# Editing a Nanobody Against HypA

The target was the hydrogenase maturation factor HypA from Deferribacterales.

Target sequence: MHEVGIAQNILDIAVESALNNKAEIINKIHVKIGRLAAVENDALLFAFDALKEGTIAANALLKIEDIPIKGRCTDCKHEDFYDEMFFSCKKCGSYKVELLTGEELNITEIEVD

Starting nanobody, numbered sequentially along the chain: DVQLVESGGGLVQPGGSLRLSCAASGRTISTYTMGWFRQAPGKAREFVVAIIRSGSTFDAVSLEGRFTISRDNAKNTVYLQINSLRPEDTAVYYCASRYVERDPDGYLTGTPDYWGQGTLVTVSS

Folding the sequences together gives this model.
């Protein structure tokens, strides 16, 4: 399952980082997840809760910053937000739209004791 | 409002089998992650098994595959099949559903926010 693997990676990275900073308890993990990352948030949160047991993150909360799809047209330079993968510039109709955001999948903050 | 009602618990003999039910209302179970947890007396609540939207499942490795989740979308009900019951499986079993909420700071988050009241399984010795 895609989300189980992602949750395990998040947990492993967070635990390693916390241990390297001599923390004994993780309270929160903040992640950025772009809309194009194809992650179902409820499955990810459930998998994280299942995998965190028995670790220093056993009581941690996973906090998700959902990142919208933002594109810049390379023909007319218009920037806009898009709801889906297949899009053309909302201003000029060009298919030459450079992706600025939407593919994020990374930890941004770990709150520890 | 989501309501989860567990049923099917009771007294069983070691080596026996039991099927628990979780009837849901206020939520279409086929579109959300549903799961089972248990809590033995004096122990922390622990994860048992879950089913995601696609129908894929994942379980706690320590339970050796003895616990199987399934769902009946027409009845809006999930099931927990417990096989080869052992005295250490004695616990209150809870159905849970994850609701993704935006917190005051704008993050998507949640623990299982919806829990049933639980159903007791007792395995005699």
């Amino acid at each position: 399952m895609h989300e189980v693997g992602i949750a395990q990676n998040i947990l492993d990275i967070a635990v390693e980082s916390a241990l390297n900073n001599k923390a004994e308890i993780i309270n929160k993990i903040h992640v950025k997840i772009g809309r194009l990352a194809a992650v179902e948030n409820d499955a990810l949160l459930f998998a994280f809760d299942a995998l965190k047991e028995g670790t220093i993150a056993a009581n941690a909360l996973l906090k998700i910053e959902d990142i919208p799809i933002k594109g810049r047209c390379t023909d007319c330079k218009h920037e806009d937000f898009y709801d889906e993968m297949f899009f053309s510039c909302k201003k000029c109709g060009s298919y030459k739209v450079e992706l600025l955001t939407g593919e994020e999948l990374n930890i941004t903050e770990i709150e520890v004791d | 409002d989501v309501q989860l009602v567990e049923s099917g618990g009771g007294l069983v003999q070691p080596g026996g089998s039991l099927r628990l039910s979780c009837a849901a209302s206020g939520r279409t179970i086929s579109t959300y992650t549903m799961g089972w947890f248990r809590q033995a007396p004096g122990k922390a609540r622990e994860f048992v098994v879950a089913i995601i939207r696609s129908g894929s499942t994942f379980d706690a490795v320590s339970l050796e595959g003895r616990f199987t989740i399934s769902r009946d979308n027409a009845k809006n009900t999930v099931y927990l099949q417990i096989n080869s019951l052992r005295p250490e499986d004695t616990a209150v079993y809870y159905c849970a559903s994850r609701y993704v909420e935006r917190d005051p700071d704008g993050y998507l988050t949640g623990t299982p926010d919806y829990w049933g009241q639980g159903t007791l399984v007792t395995v005699s010795s």

All structures and outcomes here were computed, and none was measured in a laboratory.

## Trial 1: A50L/R102N

The binder's Ala50, in CDR2, lay against the target's Phe46, while Arg102 in CDR3 formed a salt bridge with the target's Asp66. Predicted affinity was much lower after the two edits, which were dropped. No reliable bound structure emerged. Leucine may have crowded Phe46, and neutral asparagine could not preserve an ion pair, but the effects were not separated.

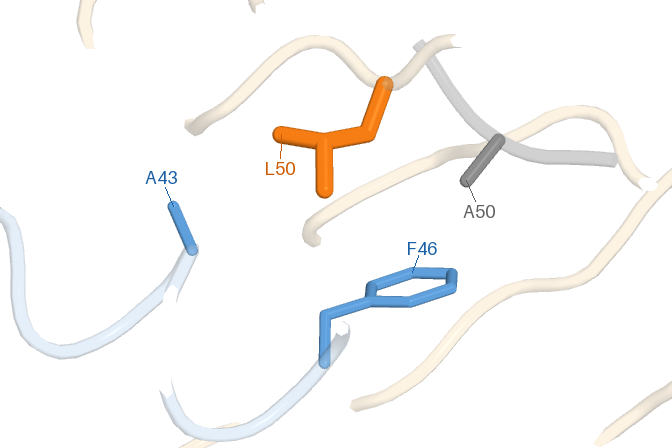
A50L beside the target's Ala43 and Phe46, with the old side chain gray, the new one orange and target residues blue. Dashes in these pictures mark polar contacts in a single prediction; the text goes by what most predictions agree on, which may be fewer bonds.

## Trial 2: F58Y/V100I/T109S

Phe58 in CDR2 contacted the target's Val4, Phe46 and Ala47. In CDR3, Val100 met the target's Asn41, Asp42 and Leu45, and Thr109 touched its Lys63 and hydrogen-bonded to its Leu62 backbone. These edits were predicted to weaken binding and were discarded. The variant's placement was uncertain, so an added hydroxyl in the nonpolar surroundings of position 58 was only one possible cause.

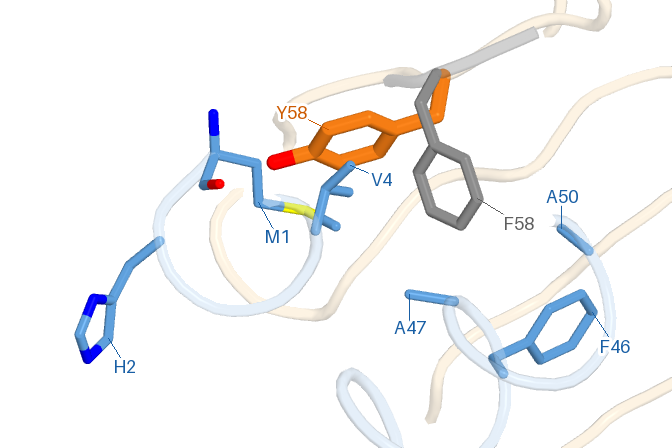
F58Y, laid onto the earlier design's pose, near the target's Val4, Phe46 and Ala47.

## Trial 3: R53N/Y107N

Arg53 in CDR2 paired with the target's Glu40, and Tyr107 in CDR3 covered target strand residues His30, Lys63, Ile64 and Glu65. The double edit was expected to reduce affinity, so the starting sequence remained the working design. The complex could not be modelled with confidence. Small, polar asparagines plausibly gave up both a charge pair and a broad packing surface.

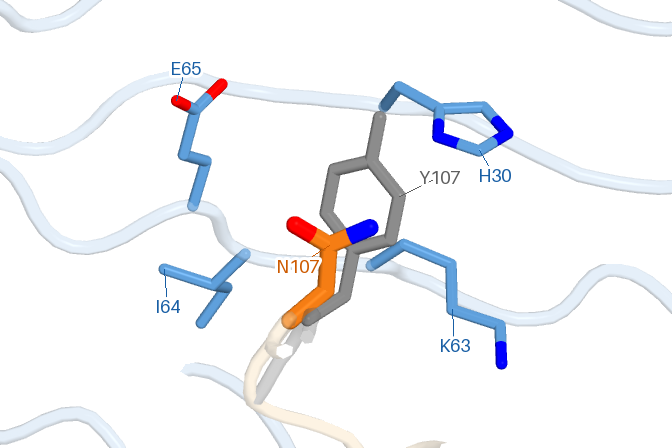
Y107N with the target's His30, Lys63, Ile64 and Glu65.

## Trial 4: P112I

Pro112 in CDR3 only grazed the target's Asp49. Replacing it brought a large predicted gain in affinity, and the variant became the working design.

Ile112 packed against the target's Phe46 and Asp49 and made a backbone hydrogen bond to Asp49. Proline lacks an amide hydrogen, so isoleucine probably helped both by supplying that donor and by extending the hydrophobic cover over Phe46. Elsewhere, the binder's framework Phe37 and Ile52 gained contacts, while Val100 and Leu108 lost some.

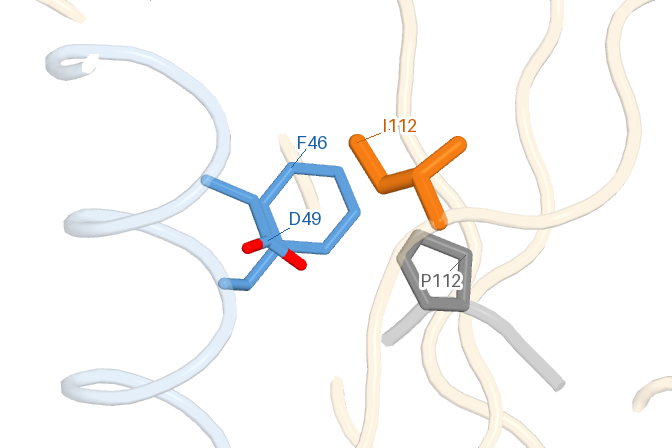
P112I next to the target's Phe46 and Asp49.

## Trial 5: I52T/R98A/G110S

Ile52 in CDR2 rested on the target's Glu40, Asp42 and Ala43. In CDR3, Arg98 touched the target's Leu45 and Phe46 and paired with its Asp49, while Gly110 brushed its Asp49 and Leu61. Predicted affinity was higher, and all three edits were carried forward.

Thr52 kept the earlier packing and hydrogen-bonded to Glu40, as the binder's Ser54 and Ser56 now also did. Ala98 retained only the Phe46 contact, Ser110 reached Leu45, and the binder's Thr109 lost its bond to the target backbone. Surrounding a carboxylate with hydroxyl groups may have outweighed the lost salt bridge, although no edit was tested alone.

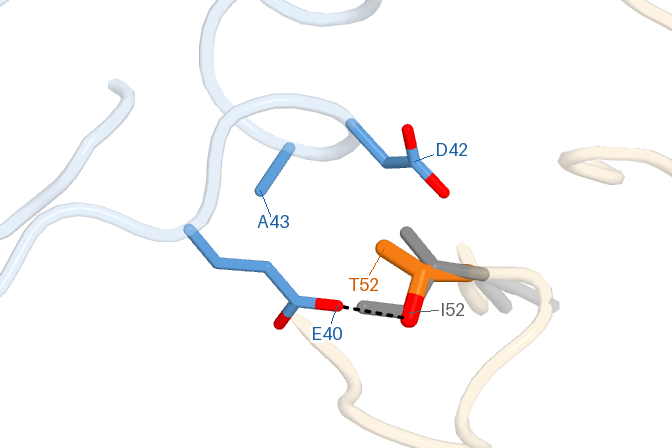
I52T among the target's Glu40, Asp42 and Ala43.

## Trial 6: R53G

The binder's Arg53 now formed a salt bridge with the target's Asp42. Removing the side chain left predicted affinity essentially unchanged, and arginine was retained. Gly53 made no lasting contact, while the binder's Val100 regained one with the target's Leu45. The ion pair apparently contributed little, perhaps because water competed for both charges.

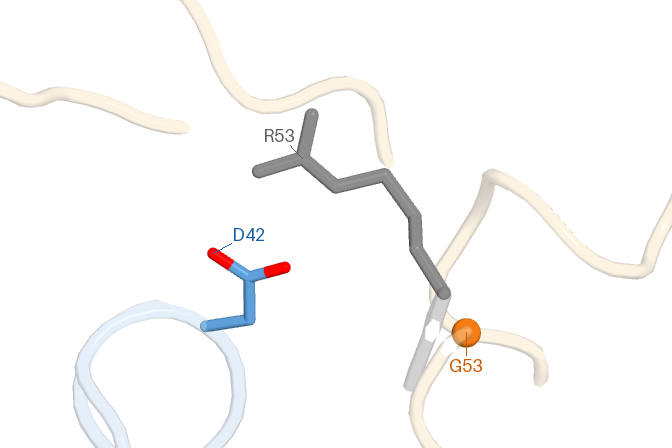
R53G near the target's Asp42.

## Trial 7: Y107L/T109Y

The binder's Tyr107 still covered the target's His30 and Lys63 through Glu65, whereas Thr109 touched only Lys63. Together the edits were expected to enhance affinity, and both entered the working design.

Leu107 kept the same partners, suggesting that an aromatic ring was unnecessary there. Tyr109 reached the target's Leu61 as well as Lys63, and the intervening Leu108 gained contact with the target's Leu45. Broader nonpolar packing along this stretch of CDR3 was a likely explanation, with the credit belonging to the pair.

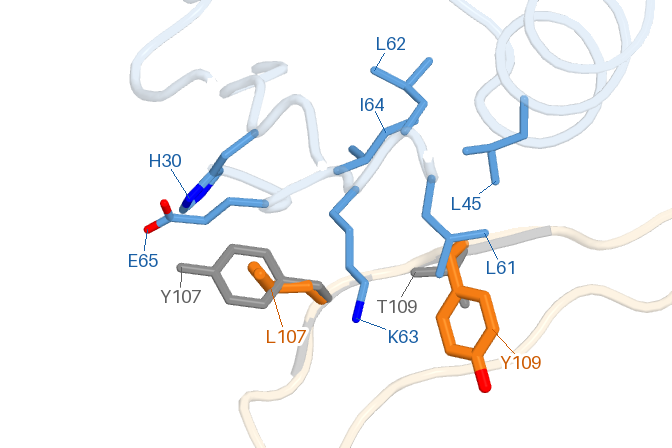
Y107L/T109Y along the target's His30, Leu45 and Leu61 through Glu65.

## Trial 8: A98I

The binder's Ala98 touched only the target's Phe46. With isoleucine in its place, predicted affinity was far lower, so alanine stayed.

Ile98 still met Phe46, and the binder's Thr33 and Val100 gained contacts. However, its Phe37 lost the target's Ala50, and its Leu108 lost the target's Leu45. Since the long, flexible arginine had fitted here earlier, bulk branching close to the backbone may have disturbed the packing more than size itself.

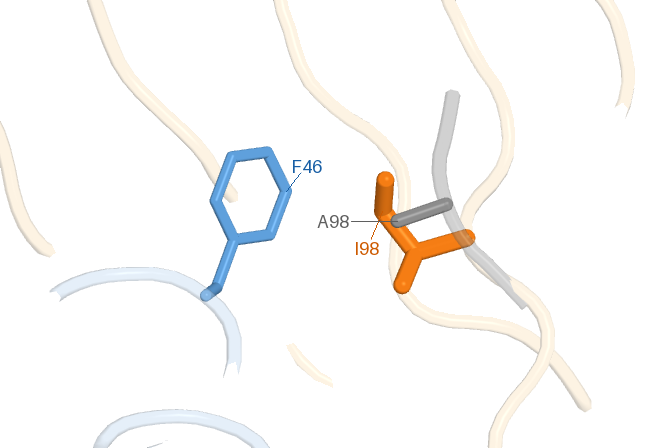
A98I against the target's Phe46.

## Trial 9: A50M

The binder's Ala50 likewise contacted Phe46 alone. This edit was predicted to weaken binding greatly and was rejected.

Met50 reached the target's Ala43 too, but the binder's Thr52 lost its hold on Glu40, and its Phe58 traded the target's Val4 for Glu40. The longer side chain probably pushed CDR2 out of place. Together with the leucine variant in trial 1, this suggested little spare room at position 50.

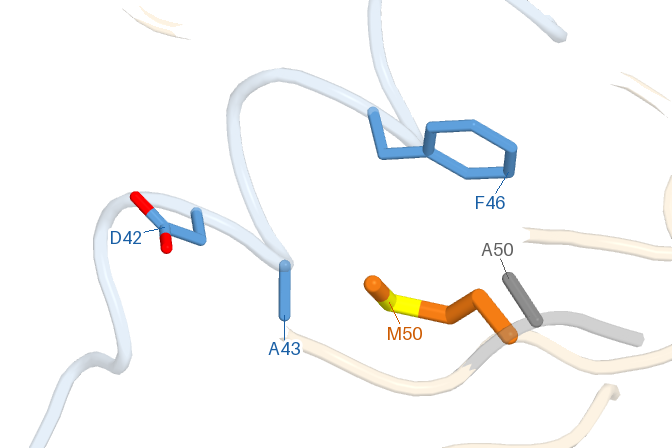
A50M beside the target's Asp42, Ala43 and Phe46.

## Trial 10: F58I/L108V/S110V

The binder's Phe58 spanned the target's Val4, Ala43, Phe46 and Ala47. Leu108 packed against the target's Asn41 and Leu45 and shared a backbone hydrogen bond with its Ile64, while Ser110 also touched Leu45. A large predicted loss of affinity ruled out the combination. No dependable binding geometry was found. Shorter side chains at 58 and 108 may have left gaps, or valine may have crowded position 110.

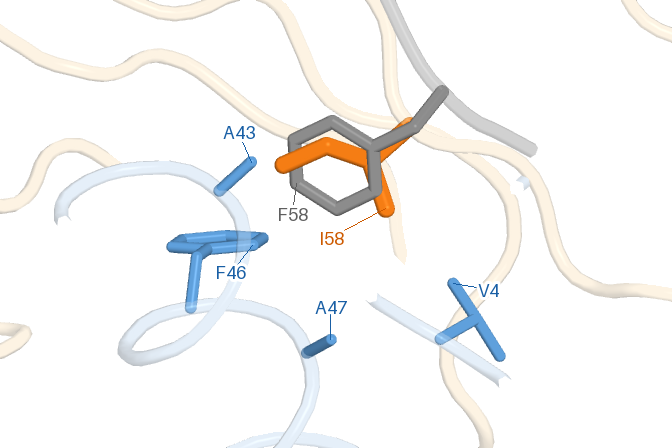
F58I with the target's Val4, Ala43, Phe46 and Ala47.

## Trial 11: T33V/S54N

Thr33 in CDR1 touched the target's Phe46, and Ser54 in CDR2 hydrogen-bonded to its Glu40. Predicted affinity stayed about level, and the working design was kept.

Val33, similar in shape to threonine, contacted Phe46 and Asp42, and Asn54 preserved the bond to Glu40. The binder's Arg53 gained a backbone hydrogen bond to Asp42, while its Phe58 lost Val4 and Ala47. Both replacements seemed able to fill the old roles.

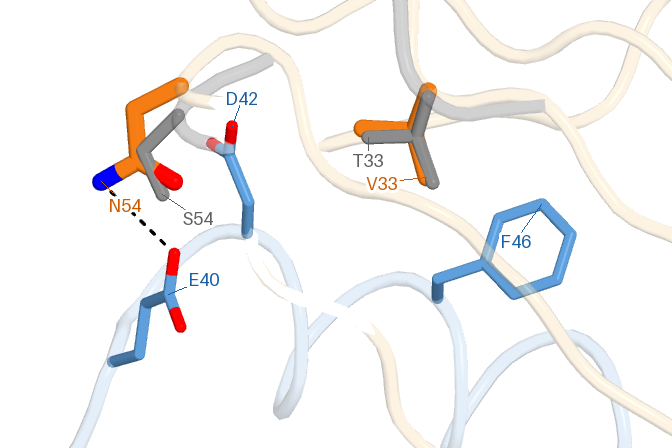
T33V/S54N near the target's Glu40, Asp42 and Phe46.

## Trial 12: D103W/Y109L

In CDR3, Asp103 formed a salt bridge with the target's Lys63, and Tyr109 lay against that lysine and Leu61. The edits were expected to reduce affinity sharply and were set aside. The prediction did not settle on a trustworthy complex. Both edits altered partners of Lys63, removing a countercharge and an aromatic face, so either could have been responsible.

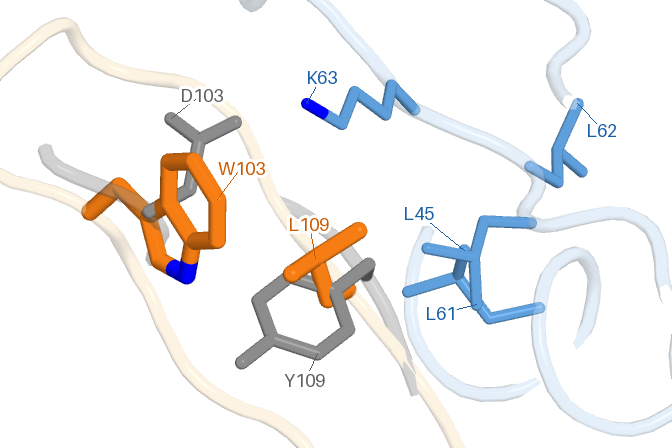
D103W/Y109L by the target's Leu45, Leu61, Leu62 and Lys63.

## Trial 13: L108Y/I112F

The binder's Leu108 met the target's Asn41, Leu45 and Ile64 backbone, while Ile112 contacted Phe46 and hydrogen-bonded to Asp49. Predicted affinity was lower with the two aromatic residues, and neither was adopted.

Tyr108 kept the backbone bond but left Asn41 and Leu45 for Asp66, whose salt bridge with the binder's Arg102 disappeared. Phe112 added contact with the target's Ala50 but lost its bond to Asp49, which bonded to the binder's Ser110 instead. The larger rings probably displaced parts of CDR3.

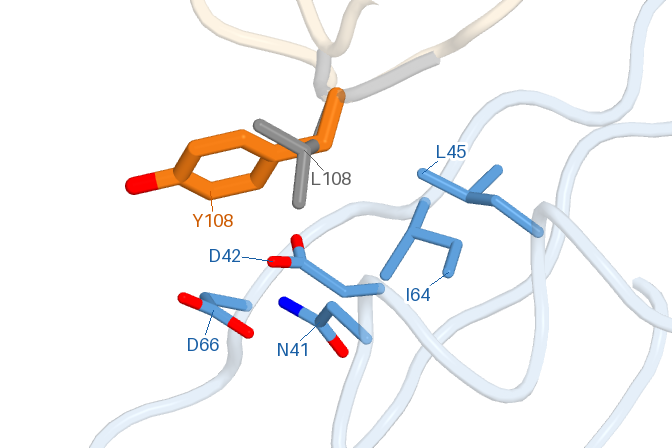
L108Y among the target's Asn41, Asp42, Leu45, Ile64 and Asp66.

## Trial 14: S56T/R102G/D103E

Ser56 in CDR2 hydrogen-bonded to the target's Glu40, and the binder's Arg102 and Asp103 paired with Asp66 and Lys63, respectively. These changes were predicted to weaken binding substantially and went no further. The bound arrangement was unresolved. Threonine kept a hydroxyl and glutamate kept a negative charge, whereas glycine removed a charge and may have loosened the loop. That made R102G a plausible but unproven cause.

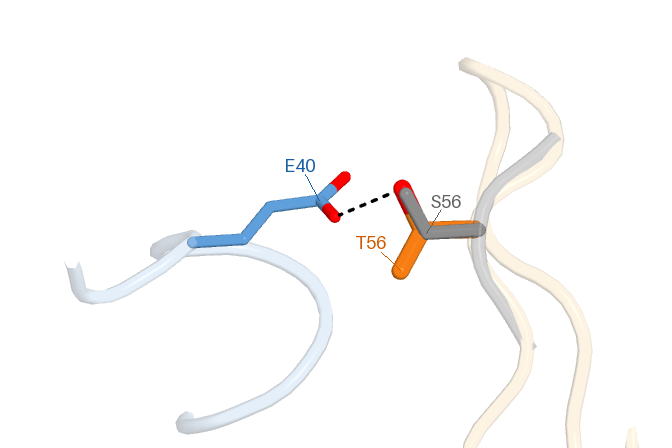
S56T next to the target's Glu40.

## Trial 15: T33S/S110I

The binder's Thr33 and Ser110 touched the target's Phe46 and Leu45, respectively. The result was a large predicted loss of affinity, leaving the working design as it was.

Ser33 still met Phe46, and Ile110 contacted both Leu45 and Phe46. Although the binder's Val100 gained contacts, its Leu108 lost Leu45, Tyr109 lost Leu61, and Phe37 lost the target's Ala50. Isoleucine may have wedged its neighbors away, consistent with the valine variant in trial 10, but position 110 was never changed alone.

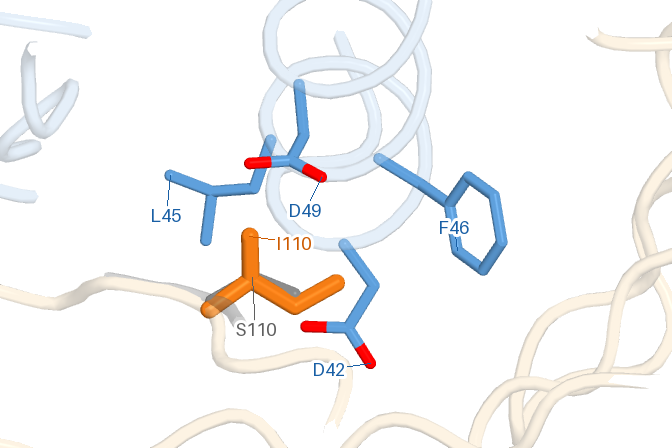
S110I with the target's Asp42, Leu45, Phe46 and Asp49.

## Trial 16: D103W

Here the binder's Asp103, the salt-bridge partner of the target's Lys63, was replaced on its own. Predicted affinity was much lower, and aspartate was retained. Again no credible bound structure was obtained. This edit was therefore sufficient for a loss like that in trial 12, although the missing charge could not be distinguished from the bulk of tryptophan as the cause.

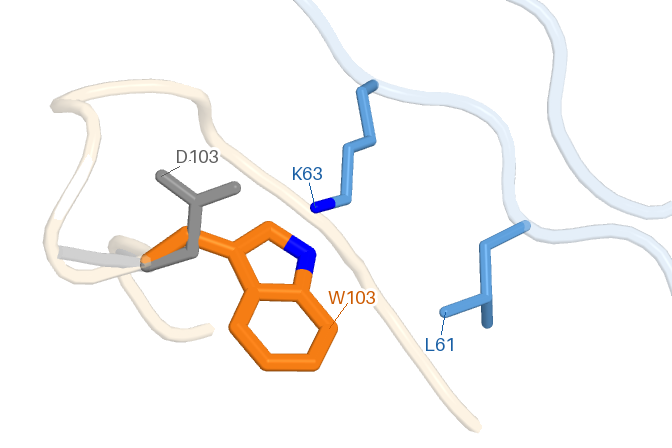
D103W near the target's Leu61 and Lys63.

## What the Target Wants From a Binder

The best design came from trial 7 and carried I52T/R98A/Y107L/T109Y/G110S/P112I. Its interface was modelled with confidence, and its predicted affinity was far higher than that of the starting nanobody.

Final sequence: DVQLVESGGGLVQPGGSLRLSCAASGRTISTYTMGWFRQAPGKAREFVVAITRSGSTFDAVSLEGRFTISRDNAKNTVYLQINSLRPEDTAVYYCASAYVERDPDGLLYSTIDYWGQGTLVTVSS

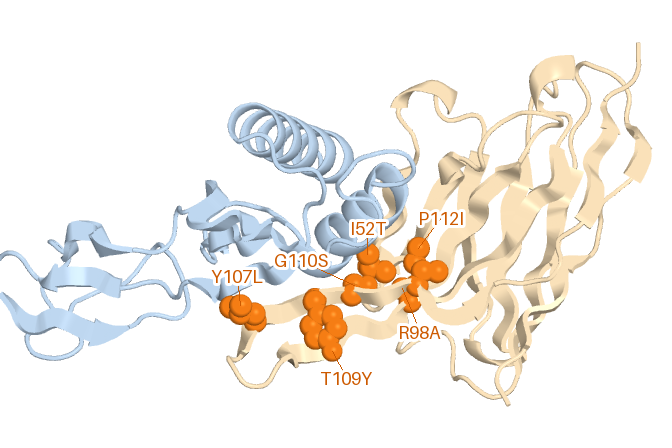
The final complex, with the target pale blue, the binder pale orange and side chains that differ from the start as orange spheres.

The predictions favored a close, mostly nonpolar enclosure for the target's helical Phe46. The binder supplied phenylalanines at 37, 47 and 58, threonine at 33, and small alanines at 50 and 98. Isoleucine at 112, which also offered a backbone hydrogen bond to the target's Asp49, was the only edit to give a predicted gain on its own.

Around this core, the predictions favored hydrogen-bond donors at binder positions 52, 54 and 56 for the target's Glu40. Along the target's strands, they favored Leu107, Leu108 and Tyr109 for packing, with Leu108 also bonding to the Ile64 backbone. The binder's Arg102 and Asp103 complemented the target's Asp66 and Lys63, whereas Arg53 appeared dispensable.

The clearest things to avoid were methionine at 50, isoleucine at 98 and tryptophan at 103. Combined edits also argued, less directly, against branched residues at 110, aromatic rings at 108 and 112, and replacing Phe58 or Arg102. In these models, extra bulk often made a local contact while costing others nearby.